Student: The target is a CENP-V/GFA domain-containing protein from Eurotiomycetes.

Target sequence: MDTVKGSCLCSAITFSVQGAPENVMQCFCTHCAKNAGAPYQYVAKFKTEQVQVSDPQDARKTYVLNDTMSGSDKHKVFCGVCGCTLWTIPMRHGGTHYVVRTALIDNG

Starting minibinder: GSARERQLRQMREMVESGTLTADQFLDQLDYFDFDFPDPESLVNLALELIERLRRSGRGDKPKMIEVLEQLLPIVAGDPSLARRVRSALRAVRN

The predicted pose of the binder on its target:
Amino acid sequence: MDTVKGSCLCSAITFSVQGAPENVMQCFCTHCAKNAGAPYQYVAKFKTEQVQVSDPQDARKTYVLNDTMSGSDKHKVFCGVCGCTLWTIPMRHGGTHYVVRTALIDNG
Amino acid sequence: GSARERQLRQMREMVESGTLTADQFLDQLDYFDFDFPDPESLVNLALELIERLRRSGRGDKPKMIEVLEQLLPIVAGDPSLARRVRSALRAVRN
């Protein structure tokens, strides 16, 4: 079982990921472009149980996005200390997956 | 705009290479923002996906139906697109 690690910019929030993503894509949508400050971002979809989060300072903040094609909400999770976007959580099924920015993963 | 076109190109490549599943297509509808993609391009892509899944024998019939059913509210205002989606639904259900 492959395990990789990542963090926000300031490392107040760290995480580990076990196993393979269900999907990896280069996303050009407006949400991704603005979150990255770039024309796109690479994202990888993991089930929540694949991701273990350490956040001893309770730094995570949530911003709700509701302008998706399906009309379902997605929750942007970011670090309240450094502002780094970590993942989004599509809410169609109550938040079963993290769509993680792959650039935050240390050992790729 | 050009971001929408790049996204459509990437999705088309995944369809053509056989790496996009019906479940993955549905998940992308939950992820992309409202401005992307337009209804006709979305229908064209979904129908191509369904056709390839049916030809390959790799398609899950309930999931293919779900893809087409999710398109119905999106195309409700366009009778021509709605007819294409309903025709595809009849074909998959057979």

Tutor: The structures and effects described here are computed, not measured, and real binding may differ.

Student: The binder's loop residue Asp33 hydrogen-bonds to the target's Thr30 and His31, while Pro37 grazes target Met69. Is binding predicted to be worse after p.Asp33Leu/p.Pro37Thr?

Tutor: Yes, worse, and this candidate has no reliable placement on the target. Leucine's side chain cannot hydrogen-bond, which may matter, though Thr37 could also contribute. The starting design remains the parent.

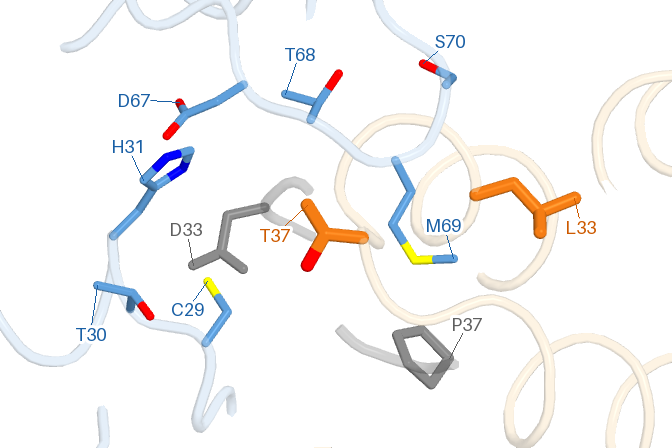
p.Asp33Leu/p.Pro37Thr laid onto the parent's pose near target Thr30, His31 and Met69, with old side chains gray, new ones orange and target residues blue. In every panel, a dashed line is a polar contact in that particular model; some don't hold up in repeat predictions, and the text doesn't count them.

Student: Binder Gln10 hydrogen-bonds to the target's Gln26 backbone. Binder Phe32 touches target Cys27 and Met69, and it and Phe34 form backbone bonds with Met69 and Asp67, respectively. Is p.Gln10Glu/p.Phe32Ile/p.Phe34Met expected to bind worse?

Tutor: No, about equally, so the parent stays. Glu10 loses the hydrogen bond, Ile32 keeps the old contacts, and Met34 adds target Thr68 and Met69. Both backbone bonds survive, which may explain the tolerance.

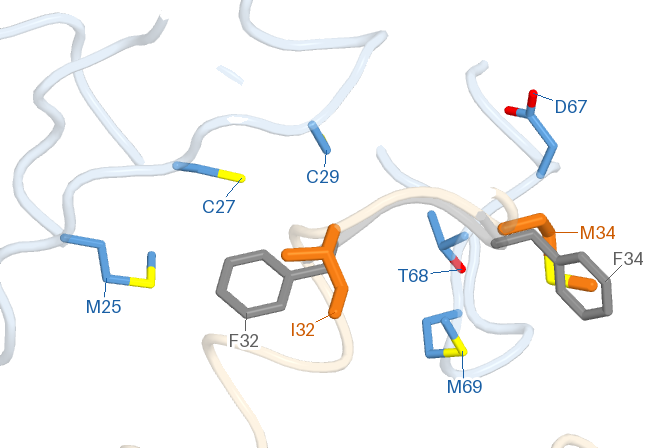
p.Phe32Ile/p.Phe34Met beside target Cys27, Asp67 and Met69.

Student: Leu29, in the binder's second helix, rests against target Met69 and bonds to Ser70, backbone to backbone. Does p.Gln10Val/p.Leu29Ala/p.Phe34Gln, which also alters the contacts with target Gln26 and Asp67, give a stronger predicted partner?

Tutor: No, a weaker one, with an uncertain position. Alanine may cover Met69 too poorly, but these replacements cannot be separated.

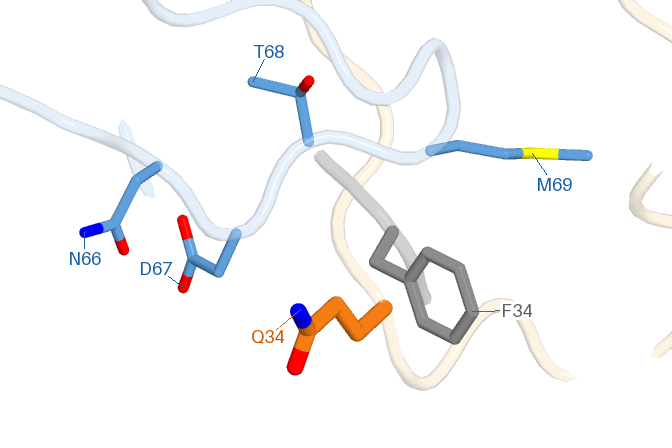
p.Phe34Gln beside target Asp67, Thr68 and Met69.

Student: Gln7, in the binder's first helix, hydrogen-bonds to the backbone of target Gln26 and Phe28, and binder Gln24 touches target Asn23. Would p.Gln7Tyr/p.Gln24Ser be expected to bind less well?

Tutor: Yes, weaker binding is predicted, and no dependable arrangement emerges. Glutamine's amide both donates and accepts hydrogen bonds, in a geometry Tyr7 probably cannot copy. Ser24 may also reach less far.

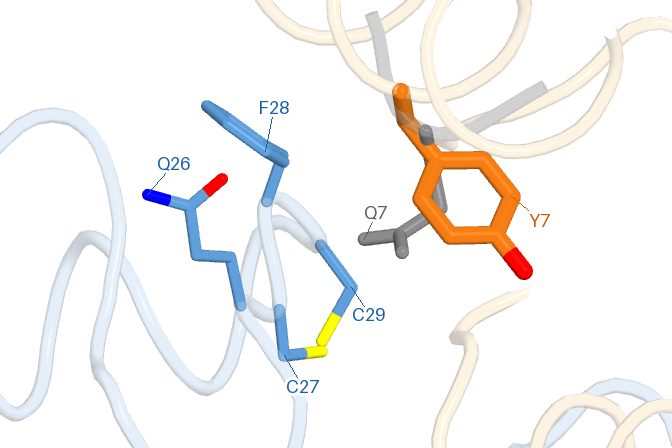
p.Gln7Tyr beside target Gln26 and Phe28.

Student: Is predicted binding worse after p.Gln7Met/p.Phe32Ile, which changes that same glutamine and the binder's ring against target Cys27 and Met69?

Tutor: Yes, worse, again without a trustworthy placement. Ile32 is tolerated in another combination, so suspicion falls on Met7, which has roughly glutamine's length but no amide.

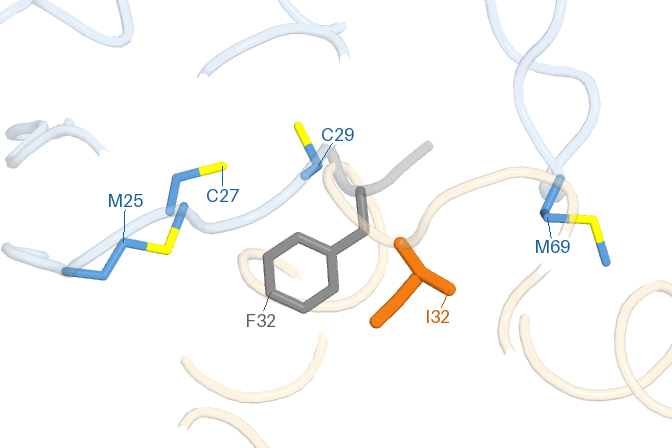
p.Phe32Ile beside target Cys27 and Met69.

Student: Gln70, in the binder's fourth helix, hydrogen-bonds to target Arg92. Is p.Gln70Ile expected to bind worse?

Tutor: No, better, and it becomes the parent. Ile70 lies against target Ser70 and Arg92. Arginine's stalk offers a nonpolar surface, and covering it may be worth more than an exposed hydrogen bond.

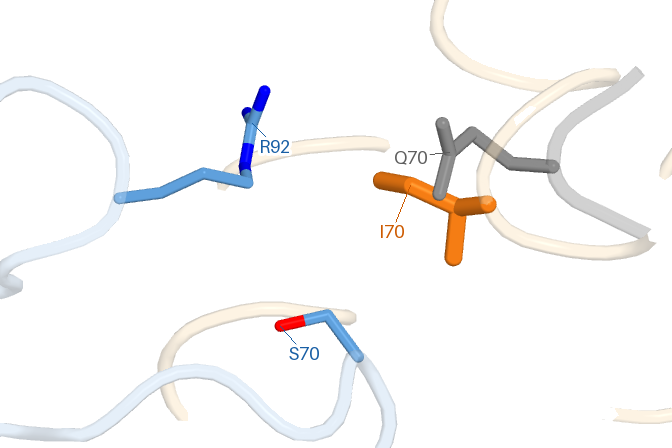
p.Gln70Ile beside target Ser70 and Arg92.

Student: Binder Phe32 now touches target Met25, Cys27 and Met69. Does p.Phe32Met give the target a stronger predicted partner?

Tutor: Yes, a stronger one, which is carried forward. Met32 keeps the Met69 contact and backbone bond, and trades Met25 and Cys27 for target Cys29. A flexible nonpolar chain may settle here more easily than a rigid ring.

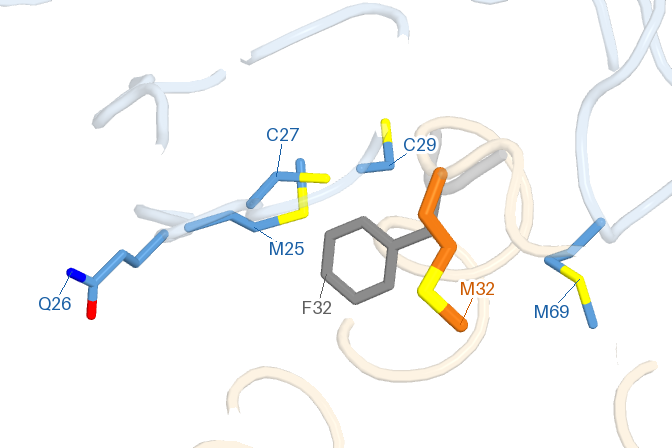
p.Phe32Met among target Met25, Cys27, Cys29 and Met69.

Student: Binder Gln10 now only skims target Gln26, while Leu29 lies against target Met69 and forms backbone bonds with it and Ser70. Would p.Gln10Arg/p.Leu29Tyr be predicted to bind less well?

Tutor: Yes, much weaker binding is expected. Arg10 reaches target Phe28, but Tyr29 only touches Ser70, without the backbone bonds. Binder Asp30 also loses its hydrogen bond to that serine. The bulky ring probably disturbs this close pairing, although Arg10 may share the blame.

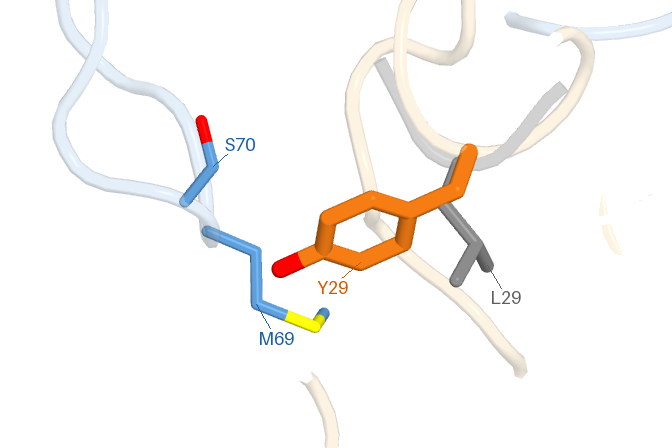
p.Leu29Tyr beside target Met69 and Ser70.

Student: Binder Glu66 forms a salt bridge with target Arg92, and Gln7 still holds the target's Gln26 and Phe28 backbone. Is predicted binding worse after p.Gln7Val/p.Glu66Gln?

Tutor: Yes, far worse, and the candidate cannot be placed reliably. Valine lacks the amide and Gln66 lacks the negative charge, so either loss could be responsible.

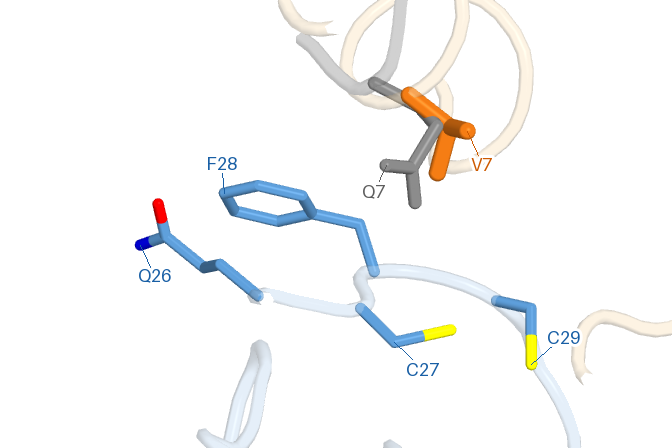
p.Gln7Val beside target Gln26 and Phe28.

Student: Binder Gln28 touches target Met25. Binder Asp33 hydrogen-bonds to target Thr30 and His31 and sits close to target Asp67. Is p.Gln28Tyr/p.Asp33Ser expected to bind worse?

Tutor: No, better, making it the new parent. Tyr28 lies against Met25, and Ser33 retains the bonds to the Thr30 and His31 backbone. Serine plausibly relieves repulsion from Asp67, while an aromatic ring suits methionine. Either could account for the gain.

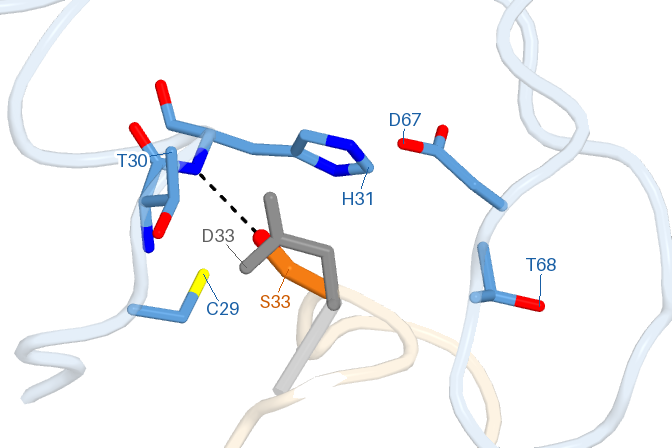
p.Asp33Ser beside target Thr30, His31 and Asp67.

Student: Besides Leu29 against target Met69 and Ser33 at the Thr30 and His31 backbone, the binder has loop residue Phe36 against target Phe28 and Cys29. Does p.Leu29Val/p.Ser33Thr/p.Phe36Leu give a stronger predicted partner?

Tutor: No, a far weaker one. Val29 loses the backbone bond to Met69, Thr33 loses serine's hydrogen bonds, and Leu36 no longer reaches Phe28. Branching near the backbone may fit poorly at 29 and 33, but no single cause stands out.

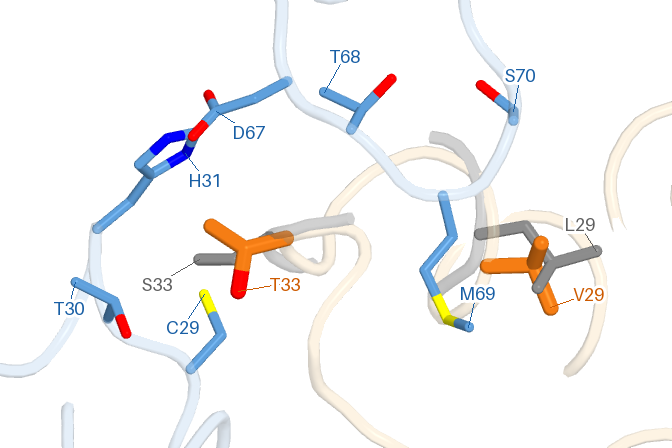
p.Leu29Val/p.Ser33Thr near target Thr30, His31, Met69 and Ser70.

Student: Binder Ala3, in the first helix, just brushes target Phe28, and Leu29 pairs with target Met69 and Ser70. Would p.Ala3Leu/p.Leu29Thr be expected to bind less well?

Tutor: Yes, weaker binding is predicted. Leu3 reaches target Pro39 and Thr29 keeps leucine's contacts, so the replaced residues offer little explanation. Binder Gln7 does lose its bond to the target's Gln26 backbone, which may contribute.

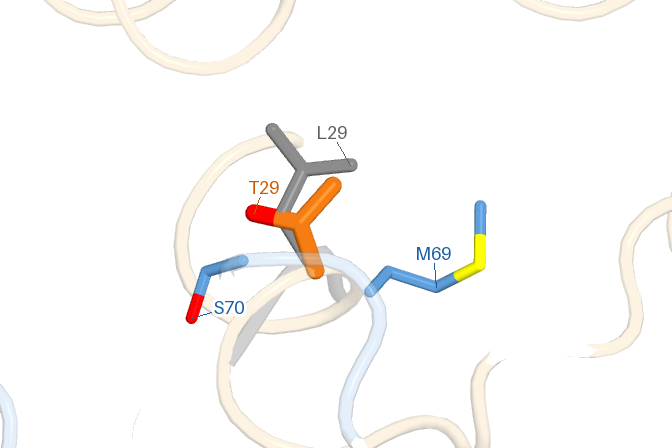
p.Leu29Thr beside target Met69 and Ser70.

Student: Is predicted binding worse after p.Leu29Thr/p.Phe36Met, which replaces that leucine and the binder's ring against target Phe28 and Cys29?

Tutor: Yes, far worse. Met36 touches both residues, but Thr29 keeps only its backbone bond to Ser70. Binder Gln7 and Ser33 lose their bonds to target Gln26 and His31, respectively. The larger drop than with the previous Thr29 candidate suggests that the ring helps seat the loop, though the comparison is imperfect.

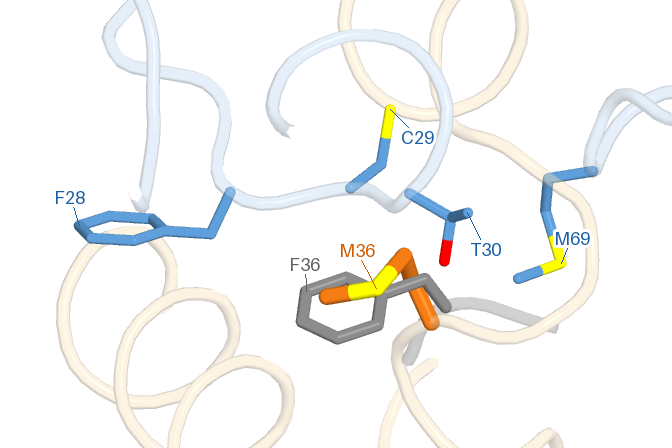
p.Phe36Met beside target Phe28 and Cys29.

Student: In the parent, Gln7 bonds to the target's backbone, Tyr28 touches target Met25, and Phe36 touches target Phe28 and Cys29. Is p.Gln7His/p.Tyr28Phe/p.Phe36Met expected to bind worse?

Tutor: Yes, much worse. His7 touches target Cys27 and Phe28 without glutamine's hydrogen bonds. The binder's new Phe28 keeps Met25, while Met36 exchanges target Phe28 for Met69. The losses at 7 and 36 seem the likeliest causes.

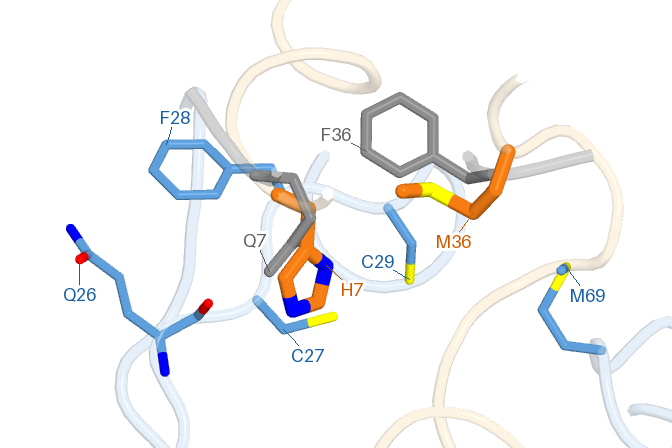
p.Gln7His/p.Phe36Met near target Gln26, Phe28, Cys29 and Met69.

Student: Binder Gln10 now hydrogen-bonds to target Gln26, and Gln24 touches target Asn23. Tyr31, in the binder's second helix, nestles among target Met25, Cys27, Cys32, Val43, Thr88 and Val99. Does p.Gln10Leu/p.Gln24His/p.Tyr31Leu give a stronger predicted partner?

Tutor: Yes, a stronger one, and it takes over as parent. Leu10 rests against Gln26, and His24 adds Met25 and a hydrogen bond to the target's Val24 backbone. Leu31 keeps Met25, Cys27, Cys32 and the position's backbone bond to target Lys74, giving up the rest. Binder Tyr28 gains a bond to the Gln26 backbone. A smaller residue at 31 may let the helix settle better, but the credit cannot be divided.

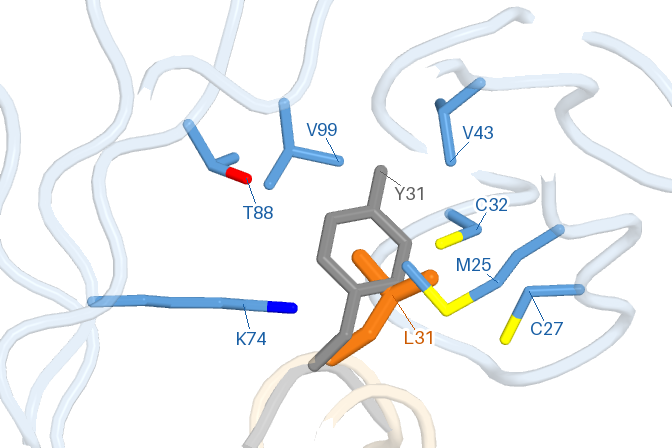
p.Tyr31Leu among target Met25, Cys27, Cys32 and Lys74.

Student: Binder Phe34 touches target Asp67 and bonds to its backbone, while Pro37 grazes target Met69. Would p.Phe34Ala/p.Pro37Leu be predicted to bind less well?

Tutor: No, better binding is expected, so both replacements are kept. Ala34 preserves the Asp67 contacts and adds target Thr68, suggesting that the ring is dispensable. Leu37 still only skims Met69, and binder His24 loses its Val24 bond, so the contacts do not really explain the gain.

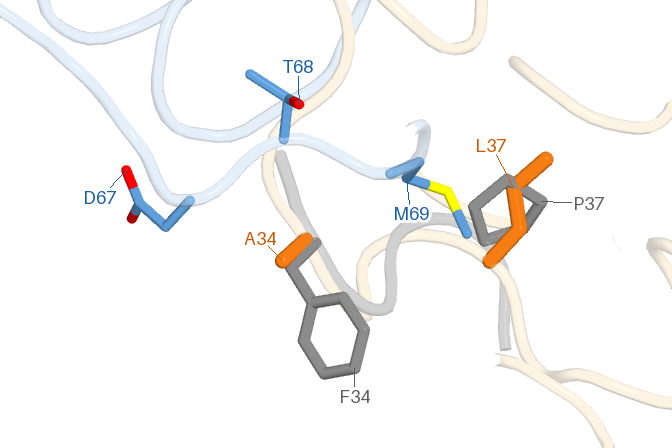
p.Phe34Ala/p.Pro37Leu beside target Asp67, Thr68 and Met69.

Student: Which design comes out best overall?

Tutor: That last candidate, which has a confidently modelled interface and is predicted to bind far better than the start. It carries p.Gln10Leu/p.Gln24His/p.Gln28Tyr/p.Tyr31Leu/p.Phe32Met/p.Asp33Ser/p.Phe34Ala/p.Pro37Leu/p.Gln70Ile.

Final sequence: GSARERQLRLMREMVESGTLTADHFLDYLDLMSADFLDPESLVNLALELIERLRRSGRGDKPKMIEVLEILLPIVAGDPSLARRVRSALRAVRN

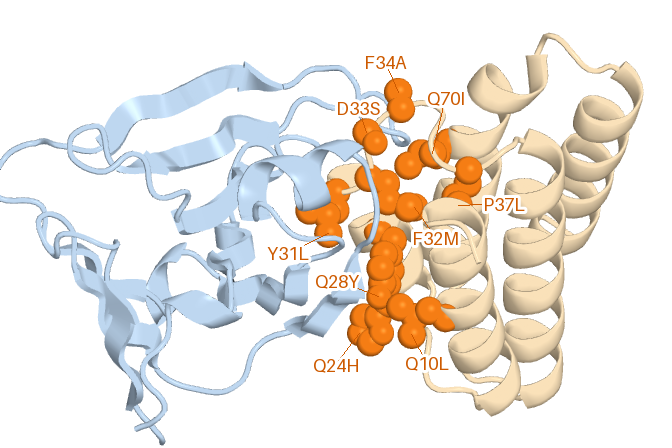
The final complex, with the target pale blue, the binder pale orange and side chains that differ from the start as orange spheres.

Student: What does this target want from a binder?

Tutor: The predictions favor a second helix and following loop whose backbone pairs with the target's Asp67, Met69 and Ser70, through binder positions 29, 32 and 34. Around that pairing, they favor leucine at 29, moderately sized nonpolar chains at 31 and 32, and a small, neutral hydrogen-bonding residue at 33. Alanine suffices at 34.

They also favor Gln7 for the target's Gln26 and Phe28 backbone, Phe36 against target Phe28 and Cys29, and Tyr28 against target Met25. Nonpolar Ile70 suits the area around target Ser70. The binder's acids keep their salt bridges: Asp27 with target Lys45, and Asp30 and Glu66 with target Arg92.

Avoid replacing Gln7, Leu29 or Phe36, since every candidate that does so is predicted to bind worse, although always with other replacements present. Be wary, too, of branched side chains at 33 and of negative charge near target Asp67.